The target is the KH type-2 domain of the GTPase Era from Fusobacterium nucleatum subsp. nucleatum.

Target sequence: TRDEIPHSVAIEIINVERKEGKKDKFDINIYVERDSQKGIIIGKDGKMLKEIGVEARKEIEELLGEKIYLGLWVKVKD

Starting nanobody, numbered sequentially along the chain: EVQLLESGGGLVQAGDSLRLSCAASGRTDSIYTVGWFRQAPGKEREFVAAIVWVLGRTYYADSVKGRFTISRDNAKNTVYLQMNSLKPEDTAIYYCAASKGVFYGGYPSASNFDYWGQGTQVTVSS

Predicted complex (target, then binder):
């Protein structure tokens, strides 16, 4: 949910691709209010974004009972 | 706004190399991700390669790994796709695409790219 969103962050999950015999692909869009805020979510050398992706992938795979590909996008909210 | 112009396509024989260029112009200071996609006649557009220079990361489709290399020339706002050991299966229109977003993960989806070039044809004969 977006109930306790830090002042300028929103999250959207999109199922992008589903093919028989292949892992499903999901994208997670992380929206910030300003370009300068991207660095906070990305972290040093991308470490925070990677950690977010690893944890999100685990949770989605556990919920679905199958392996997936996960992509993350940090974008400025229009 | 941002405009993208691809160049470097052409007709070559299997085994040859080509280098595609994607020149960006306009307000490029907030572009963080550039990718190449391709579309052969009668097929869906597919991901080829991407570069996210703020992360120092590159991504490649399995079908091109080891043969294609994506790189960036910051001084010229230009991204290159070096295509070696070309195969007839590489025949397609190649599109450059750009995003203000920063991507991390498996491979980027076309729907997340905001700006697209008009494409350059690559034809590889056997």
């Amino acid at each position: 949910t977006r109930d306790e969103i830090p002042h300028s962050v929103a999250i959207e999950i999109i199922n992008v691709e589903r093919k028989e015999g292949k892992k499903d692909k999901f994208d997670i869009n992380i929206y910030v209010e300003r370009d300068s805020q991207k660095g906070i979510i990305i972290g040093k050398d991308g470490k925070m974004l990677k950690e977010i992706g690893v944890e999100a992938r685990k949770e989605i795979e556990e919920l679905l009972g199958e392996k997936i590909y996960l992509g993350l996008w940090v974008k400025v909210k229009d | 706004e941002v405009q993208l112009l691809e160049s470097g396509g052409g007709l070559v024989q299997a085994g040859d190399s080509l280098r595609l260029s994607c020149a960006a112009s306009g307000r490029t200071d907030s572009i963080y991700t550039v990718g190449w996609f391709r579309q052969a006649p009668g097929k869906e557009r597919e991901f080829v390669a991407a570069i996210v220079w703020v992360l120092g990361r590159t991504y490649y489709a399995d079908s091109v790994k080891g043969r294609f290399t994506i790189s960036r020339d910051n001084a010229k706002n230009t991204v290159y796709l070096q295509m070696n050991s070309l195969k007839p299966e590489d025949t397609a229109i190649y599109y450059c695409a750009a995003s203000k977003g920063v991507f991390y993960g498996g491979y980027p989806s076309a729907s997340n790219f905001d700006y697209w070039g008009q494409g350059t044809q690559v034809t590889v004969s056997s």

Nothing here has been tested at the bench, so every structure and every effect on binding is a model's prediction.

## Design 1: Y107I + P108S

The Y107I + P108S variant is predicted to bind the target worse. In the binder's CDR3, Y107 packs on target K25 and hydrogen-bonds to target E17. Isoleucine does neither, keeping only the backbone bond to K25, and binder S109 also loses its bond to that lysine. S108 rests on target W73 as proline does and adds a hydrogen bond, which apparently fails to compensate. The starting sequence remains the working design.

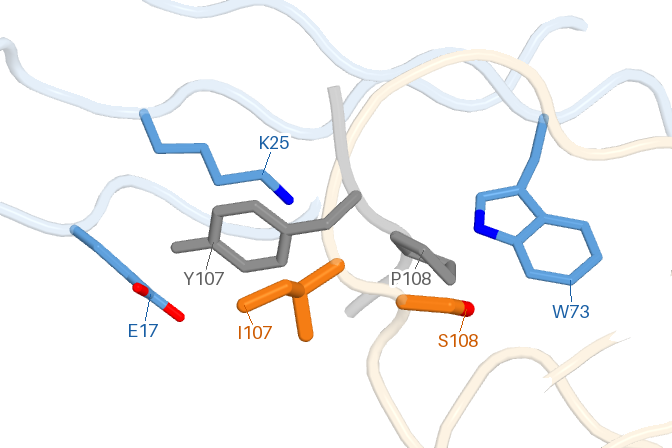
Y107I + P108S near target E17, K25 and W73, with old side chains gray, new ones orange and target residues blue. The close-ups each come from a single predicted structure, whose polar contacts are dashed; the text goes by what most predictions agree on, which may be fewer bonds.

## Design 2: L55Y + S109T

The binder is altered by L55Y + S109T. Its predicted grip on the target stays about the same. In CDR2, L55 only grazes target I42 and G46, whereas the larger tyrosine settles against D45 and G46. In CDR3, threonine keeps serine's hydrogen bond to target D27 but trades the one to K25 for packing. The changes may each be neutral or may cancel, and neither is kept.

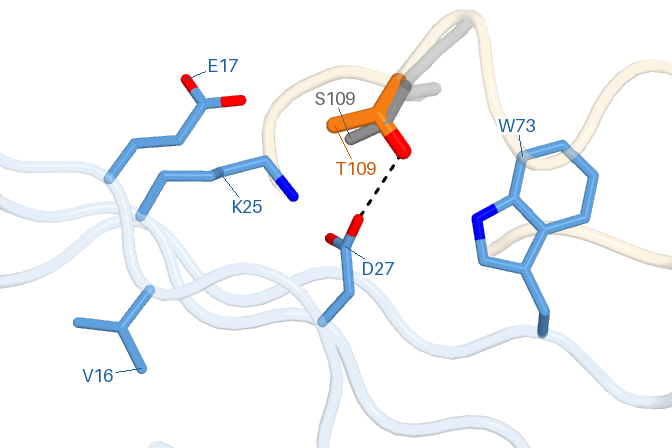
S109T beside target V16, E17, K25, D27 and W73.

## Design 3: F103Y + Y104V + S109D

Scoring F103Y + Y104V + S109D suggests far poorer binding, and the model cannot place the variant reliably. In the working design, F103 lies on target G71 and W73, while Y104 packs against target L49 and K50 and pairs its backbone with L72. Valine offers much less surface there, and aspartate at 109 would bring a negative charge near target D27. Either could hurt, but without a dependable structure the cause stays open.

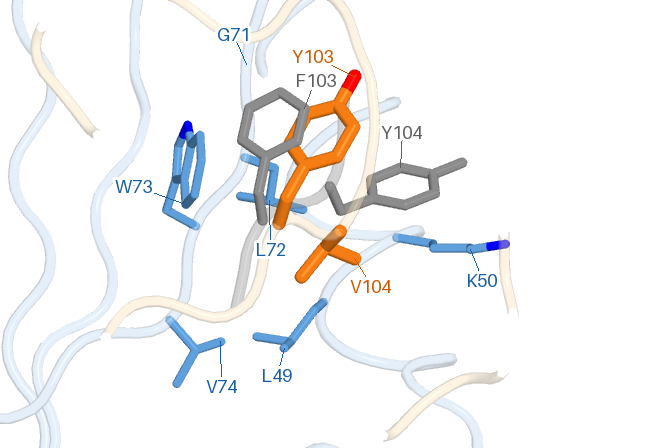
Y104V + F103Y with target L49, K50, G71, L72, W73 and V74.

## Design 4: S99G + K100R + P108R

The S99G + K100R + P108R variant is predicted to bind far worse and has no trustworthy bound position. Binder S99 and P108 both pack on target W73, and K100 bonds to target K38 through its backbone. Glycine removes a side chain from the tryptophan, while arginine replaces a compact ring with a long, charged arm. Together they may unsettle the fit of CDR3 around W73.

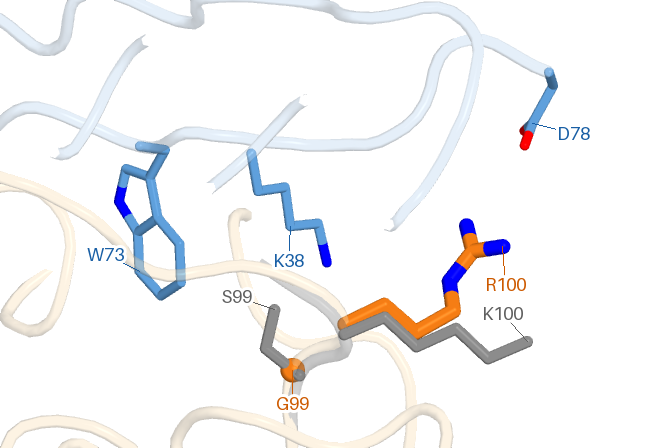
K100R + S99G, laid onto the earlier design's pose, with target K38, W73 and D78.

## Design 5: G101Q + G106L

The binder is altered by G101Q + G106L. Its predicted grip is greatly loosened, leaving the docking uncertain. Binder G101 brushes target K38, W73, V74 and K75, and G106 makes a backbone hydrogen bond with target L70. These glycines flank a stretch of CDR3 that pairs with a target strand as if extending the sheet. One or both new side chains may obstruct that close approach.

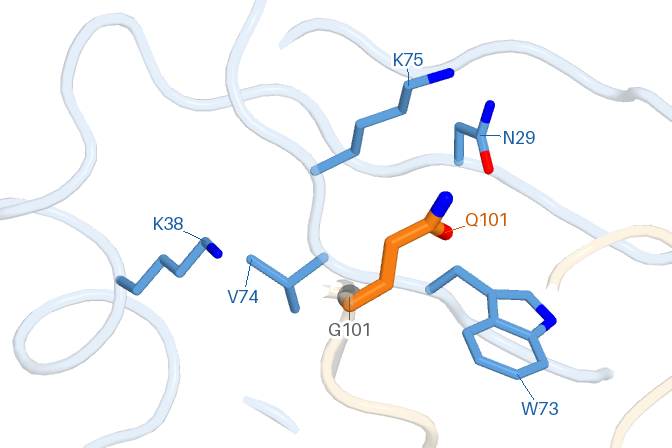
G101Q among target N29, K38, W73, V74 and K75.

## Design 6: G101M + G106W

Scoring G101M + G106W suggests far poorer binding, again without a convincing complex. The same glycines now carry bulky, largely nonpolar side chains, and methionine at 101 rescues nothing relative to glutamine. Crowding along the paired strands is plausible, but since both positions change each time, neither can be singled out.

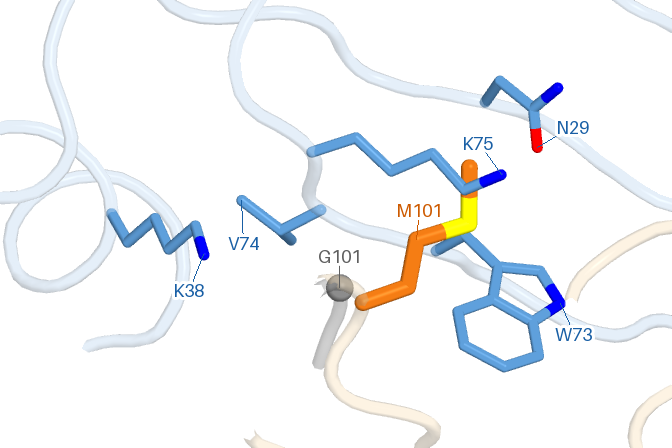
G101M, laid onto the earlier design's pose, with target N29, K38, W73, V74 and K75.

## Design 7: T33L + F113W

The T33L + F113W variant is predicted to bind far worse. T33 in CDR1 and F113 in CDR3 both pack on target W73, as do their larger replacements. Binder N112 gains a hydrogen bond to target N29, and S109 loses one to target K25. Such small shifts do not explain so large a drop, although extra bulk may strain the pocket holding the tryptophan.

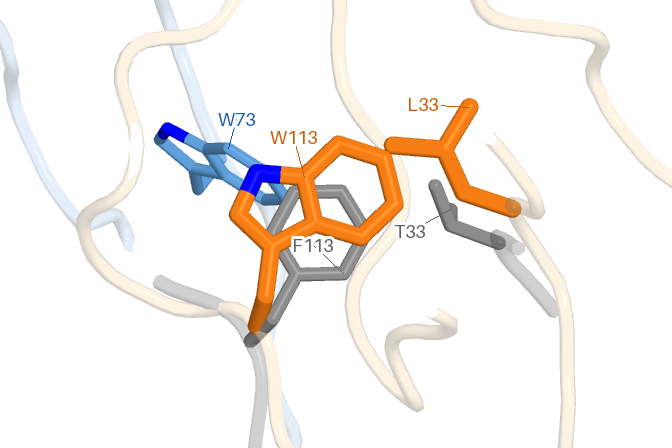
T33L + F113W around target W73.

## Design 8: Y104R + S109R

The binder is altered by Y104R + S109R. Its predicted grip is loosened. R104 preserves the packing on target L49 and K50 and the backbone bond to L72, but sets a positive charge beside K50. R109 replaces serine's hydrogen bonds with salt bridges to target E17 and D27 and packs on N15 and E17, yet it sits close to K25. Repulsion from the two target lysines may outweigh the new bridges.

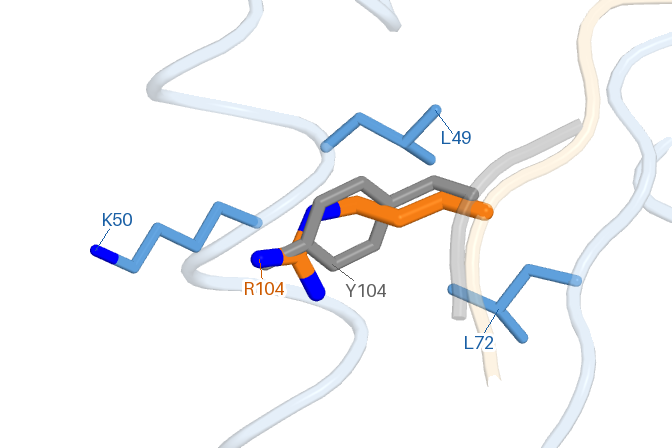
Y104R against target L49, K50 and L72.

## Design 9: K100I + G106D + S109E

Scoring K100I + G106D + S109E suggests better binding, and this becomes the working design. I100 retains the backbone bond to target K38. D106 keeps glycine's backbone pairing with target L70 and adds a further bond to that backbone, packing on Y69 and a salt bridge to R57 on a target helix. E109 exchanges serine's hydrogen bonds for a salt bridge to target K25 and packing on V16.

Nearby, binder Y104 gains contact with target G53 and L72, and Y107 gives up target E17 for Y69. Matching acids to the target's positive charges is a likely benefit, though the three changes share the credit.

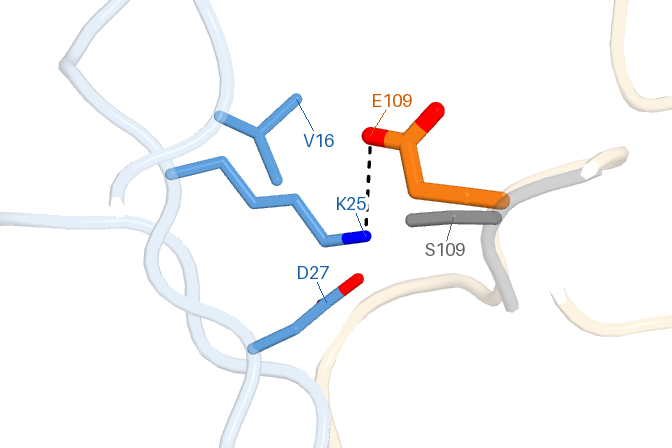
S109E beside target V16, K25 and D27.

## Design 10: Y107H + P108F

The Y107H + P108F variant is predicted to bind far worse, with no reliable placement on the target. In the working design, Y107 packs on target K25 and Y69, and P108 rests on W73. Histidine shrinks the first ring, while phenylalanine adds bulk and frees a backbone that proline restrains. As in design 1, replacing this pair may disturb a well-fitted turn.

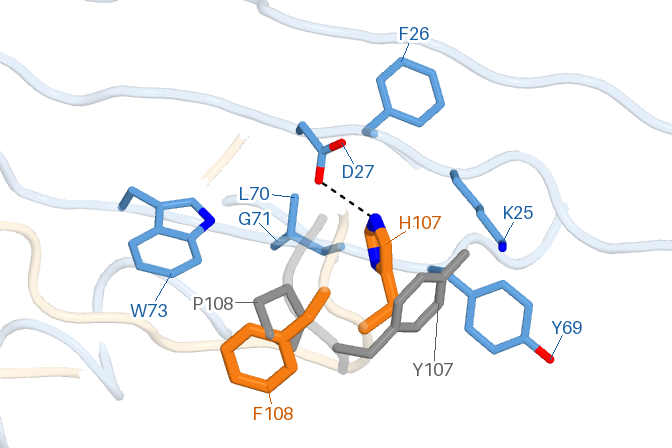
Y107H + P108F with target K25, D27, Y69, L70, G71 and W73.

## Design 11: F103H + D106L + E109I

The binder is altered by F103H + D106L + E109I. Its predicted grip is greatly loosened, and no credible complex emerges. Leucine and isoleucine cannot form the salt bridges that D106 and E109 make with target R57 and K25. Histidine also puts a smaller, more polar ring where F103 covers target G71 and W73. Any of these losses could contribute.

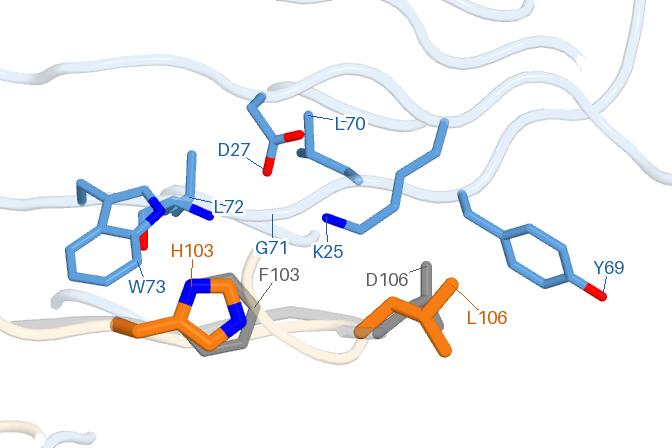
D106L + F103H with target K25, D27, Y69, L70, G71, L72 and W73.

## Design 12: I100R + D106G + E109D

Scoring I100R + D106G + E109D suggests far poorer binding. R100 keeps the backbone bond to target K38, but G106 retains only its backbone pairing with target L70, losing R57 and Y69. D109, one carbon shorter than glutamate, loses target K25 and V16 and lies near the negative E17. An acid at 109 thus seems to need enough reach, although this design cannot separate that effect from the other changes.

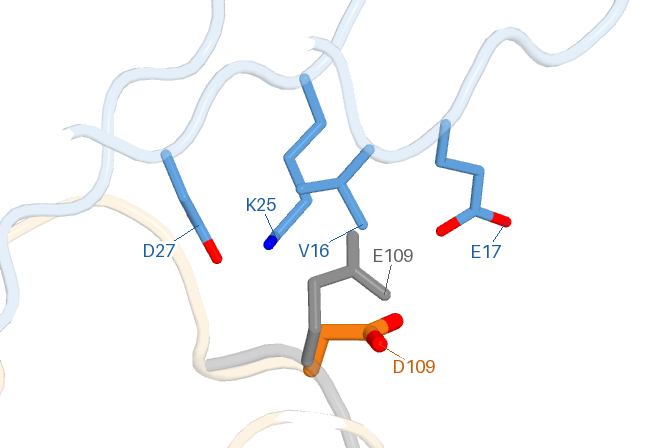
E109D near target V16, E17, K25 and D27.

## Design 13: Y32Q + V54N

The Y32Q + V54N variant is predicted to bind better and becomes the working design. In CDR1, Y32 hydrogen-bonds to target D35 and packs on K38, whereas glutamine merely skims K38. Position 54 in CDR2 has no lasting target contact with either side chain. Binder L55 gains packing on target D45, and I100 loses its bond to K38. The contacts do not account for the gain, but they suggest that those with D35 and K38 are dispensable.

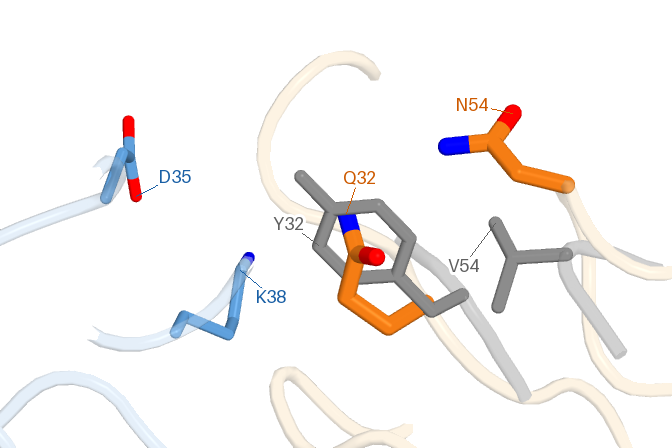
Y32Q + V54N with target D35 and K38.

## Design 14: S99F + Y107V

The binder is altered by S99F + Y107V. Its predicted grip is loosened. F99 reaches beyond target W73 to V74 and K75, but binder T33 loses W73, N112 loses K75 and L55 loses D45, as though the ring displaces its surroundings. V107 forfeits tyrosine's packing on target Y69 and its backbone bond to K25, which it now scarcely meets. Binder E109 also ends up near the like charge of target E17. The working design stands.

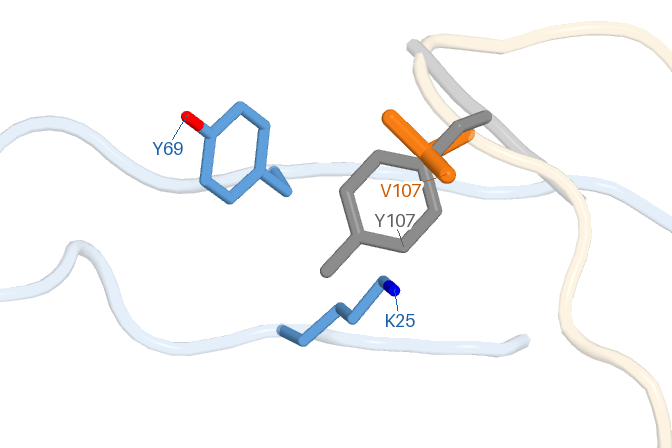
Y107V beside target K25 and Y69.

## Design 15: F103Y + Y104I + D106S

Scoring F103Y + Y104I + D106S suggests far poorer binding. Y103 covers target G71 and W73 as phenylalanine does, and I104 keeps target L49, K50 and the L72 backbone bond but no longer reaches G53. S106 still packs on target Y69, yet loses the salt bridge to target R57 and both bonds to L70. Binder Y107 slips off Y69, and the binder's own R57 comes close to the positive target K50. The contacts point mostly to position 106, without proving it responsible.

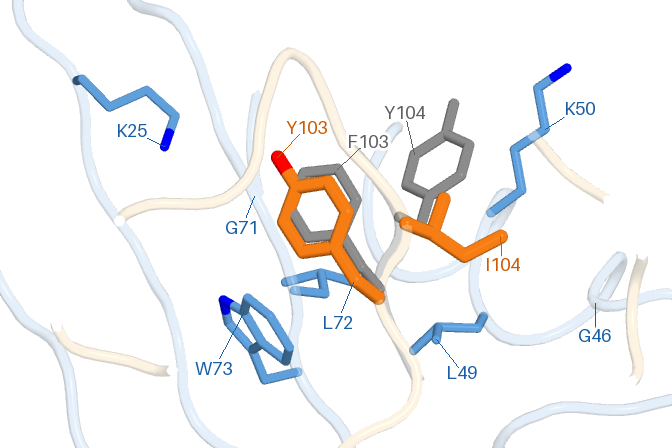
Y104I + F103Y with target K25, G46, L49, K50, G71, L72 and W73.

## Design 16: D29S + N112Q

The D29S + N112Q variant is predicted to bind better and is kept. Position 29 in CDR1 makes no steady target contact before or after. In CDR3, Q112 preserves asparagine's hydrogen bonds to target D27 and K75 and its packing on W73, while the longer side chain also bonds to target N29. That extra bond is a plausible source of the gain, though D29S may help indirectly.

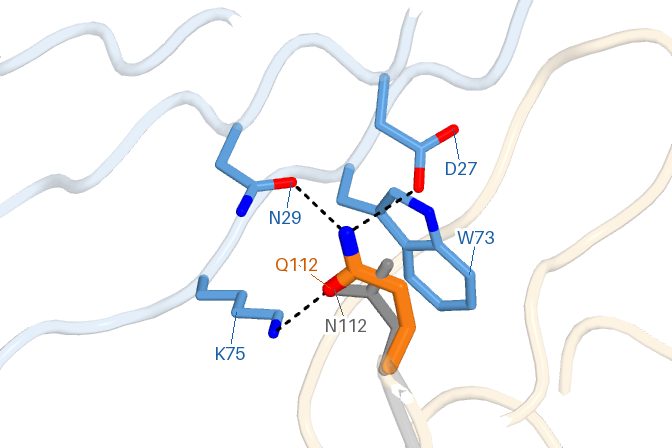
N112Q with target D27, N29, W73 and K75.

## The final design

Design 16 is the best overall, with a confidently modelled interface and far better predicted binding than the start. It carries D29S + Y32Q + V54N + K100I + G106D + S109E + N112Q.

Final sequence: EVQLLESGGGLVQAGDSLRLSCAASGRTSSIQTVGWFRQAPGKEREFVAAIVWNLGRTYYADSVKGRFTISRDNAKNTVYLQMNSLKPEDTAIYYCAASIGVFYGDYPEASQFDYWGQGTQVTVSS

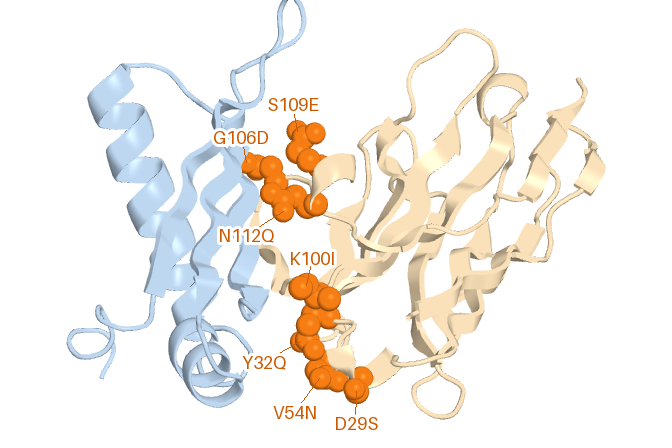
The whole final complex, with the target pale blue, the binder pale orange and side chains that differ from the start as orange spheres.

## What this target wants

The predictions favor a CDR3 that runs along the target's strand, with binder V102, Y104 and D106 pairing their backbones with target V74, L72 and L70. Target W73 is enclosed by binder T33, S99, F103, P108, Q112 and F113, where the existing fit fares better than added bulk. Tyrosine suits 104, against target L49, K50 and G53, and 107, against target K25 and Y69.

Around this core, the favored side chains are aspartate at 106 for target R57, glutamate at 109 for target K25, and glutamine at 112 for target D27, N29 and K75. At the edges, binder V102 packs on target I42, L55 meets target D45 and G46, and framework E44 forms a salt bridge with target K19.

The predictions disfavor replacing G101, nonpolar bulk at 106, smaller side chains at 104 or 107, a short acid at 109, and arginines beside target K25 or K50. Every design combines changes, so these preferences are inferences from groups of changes.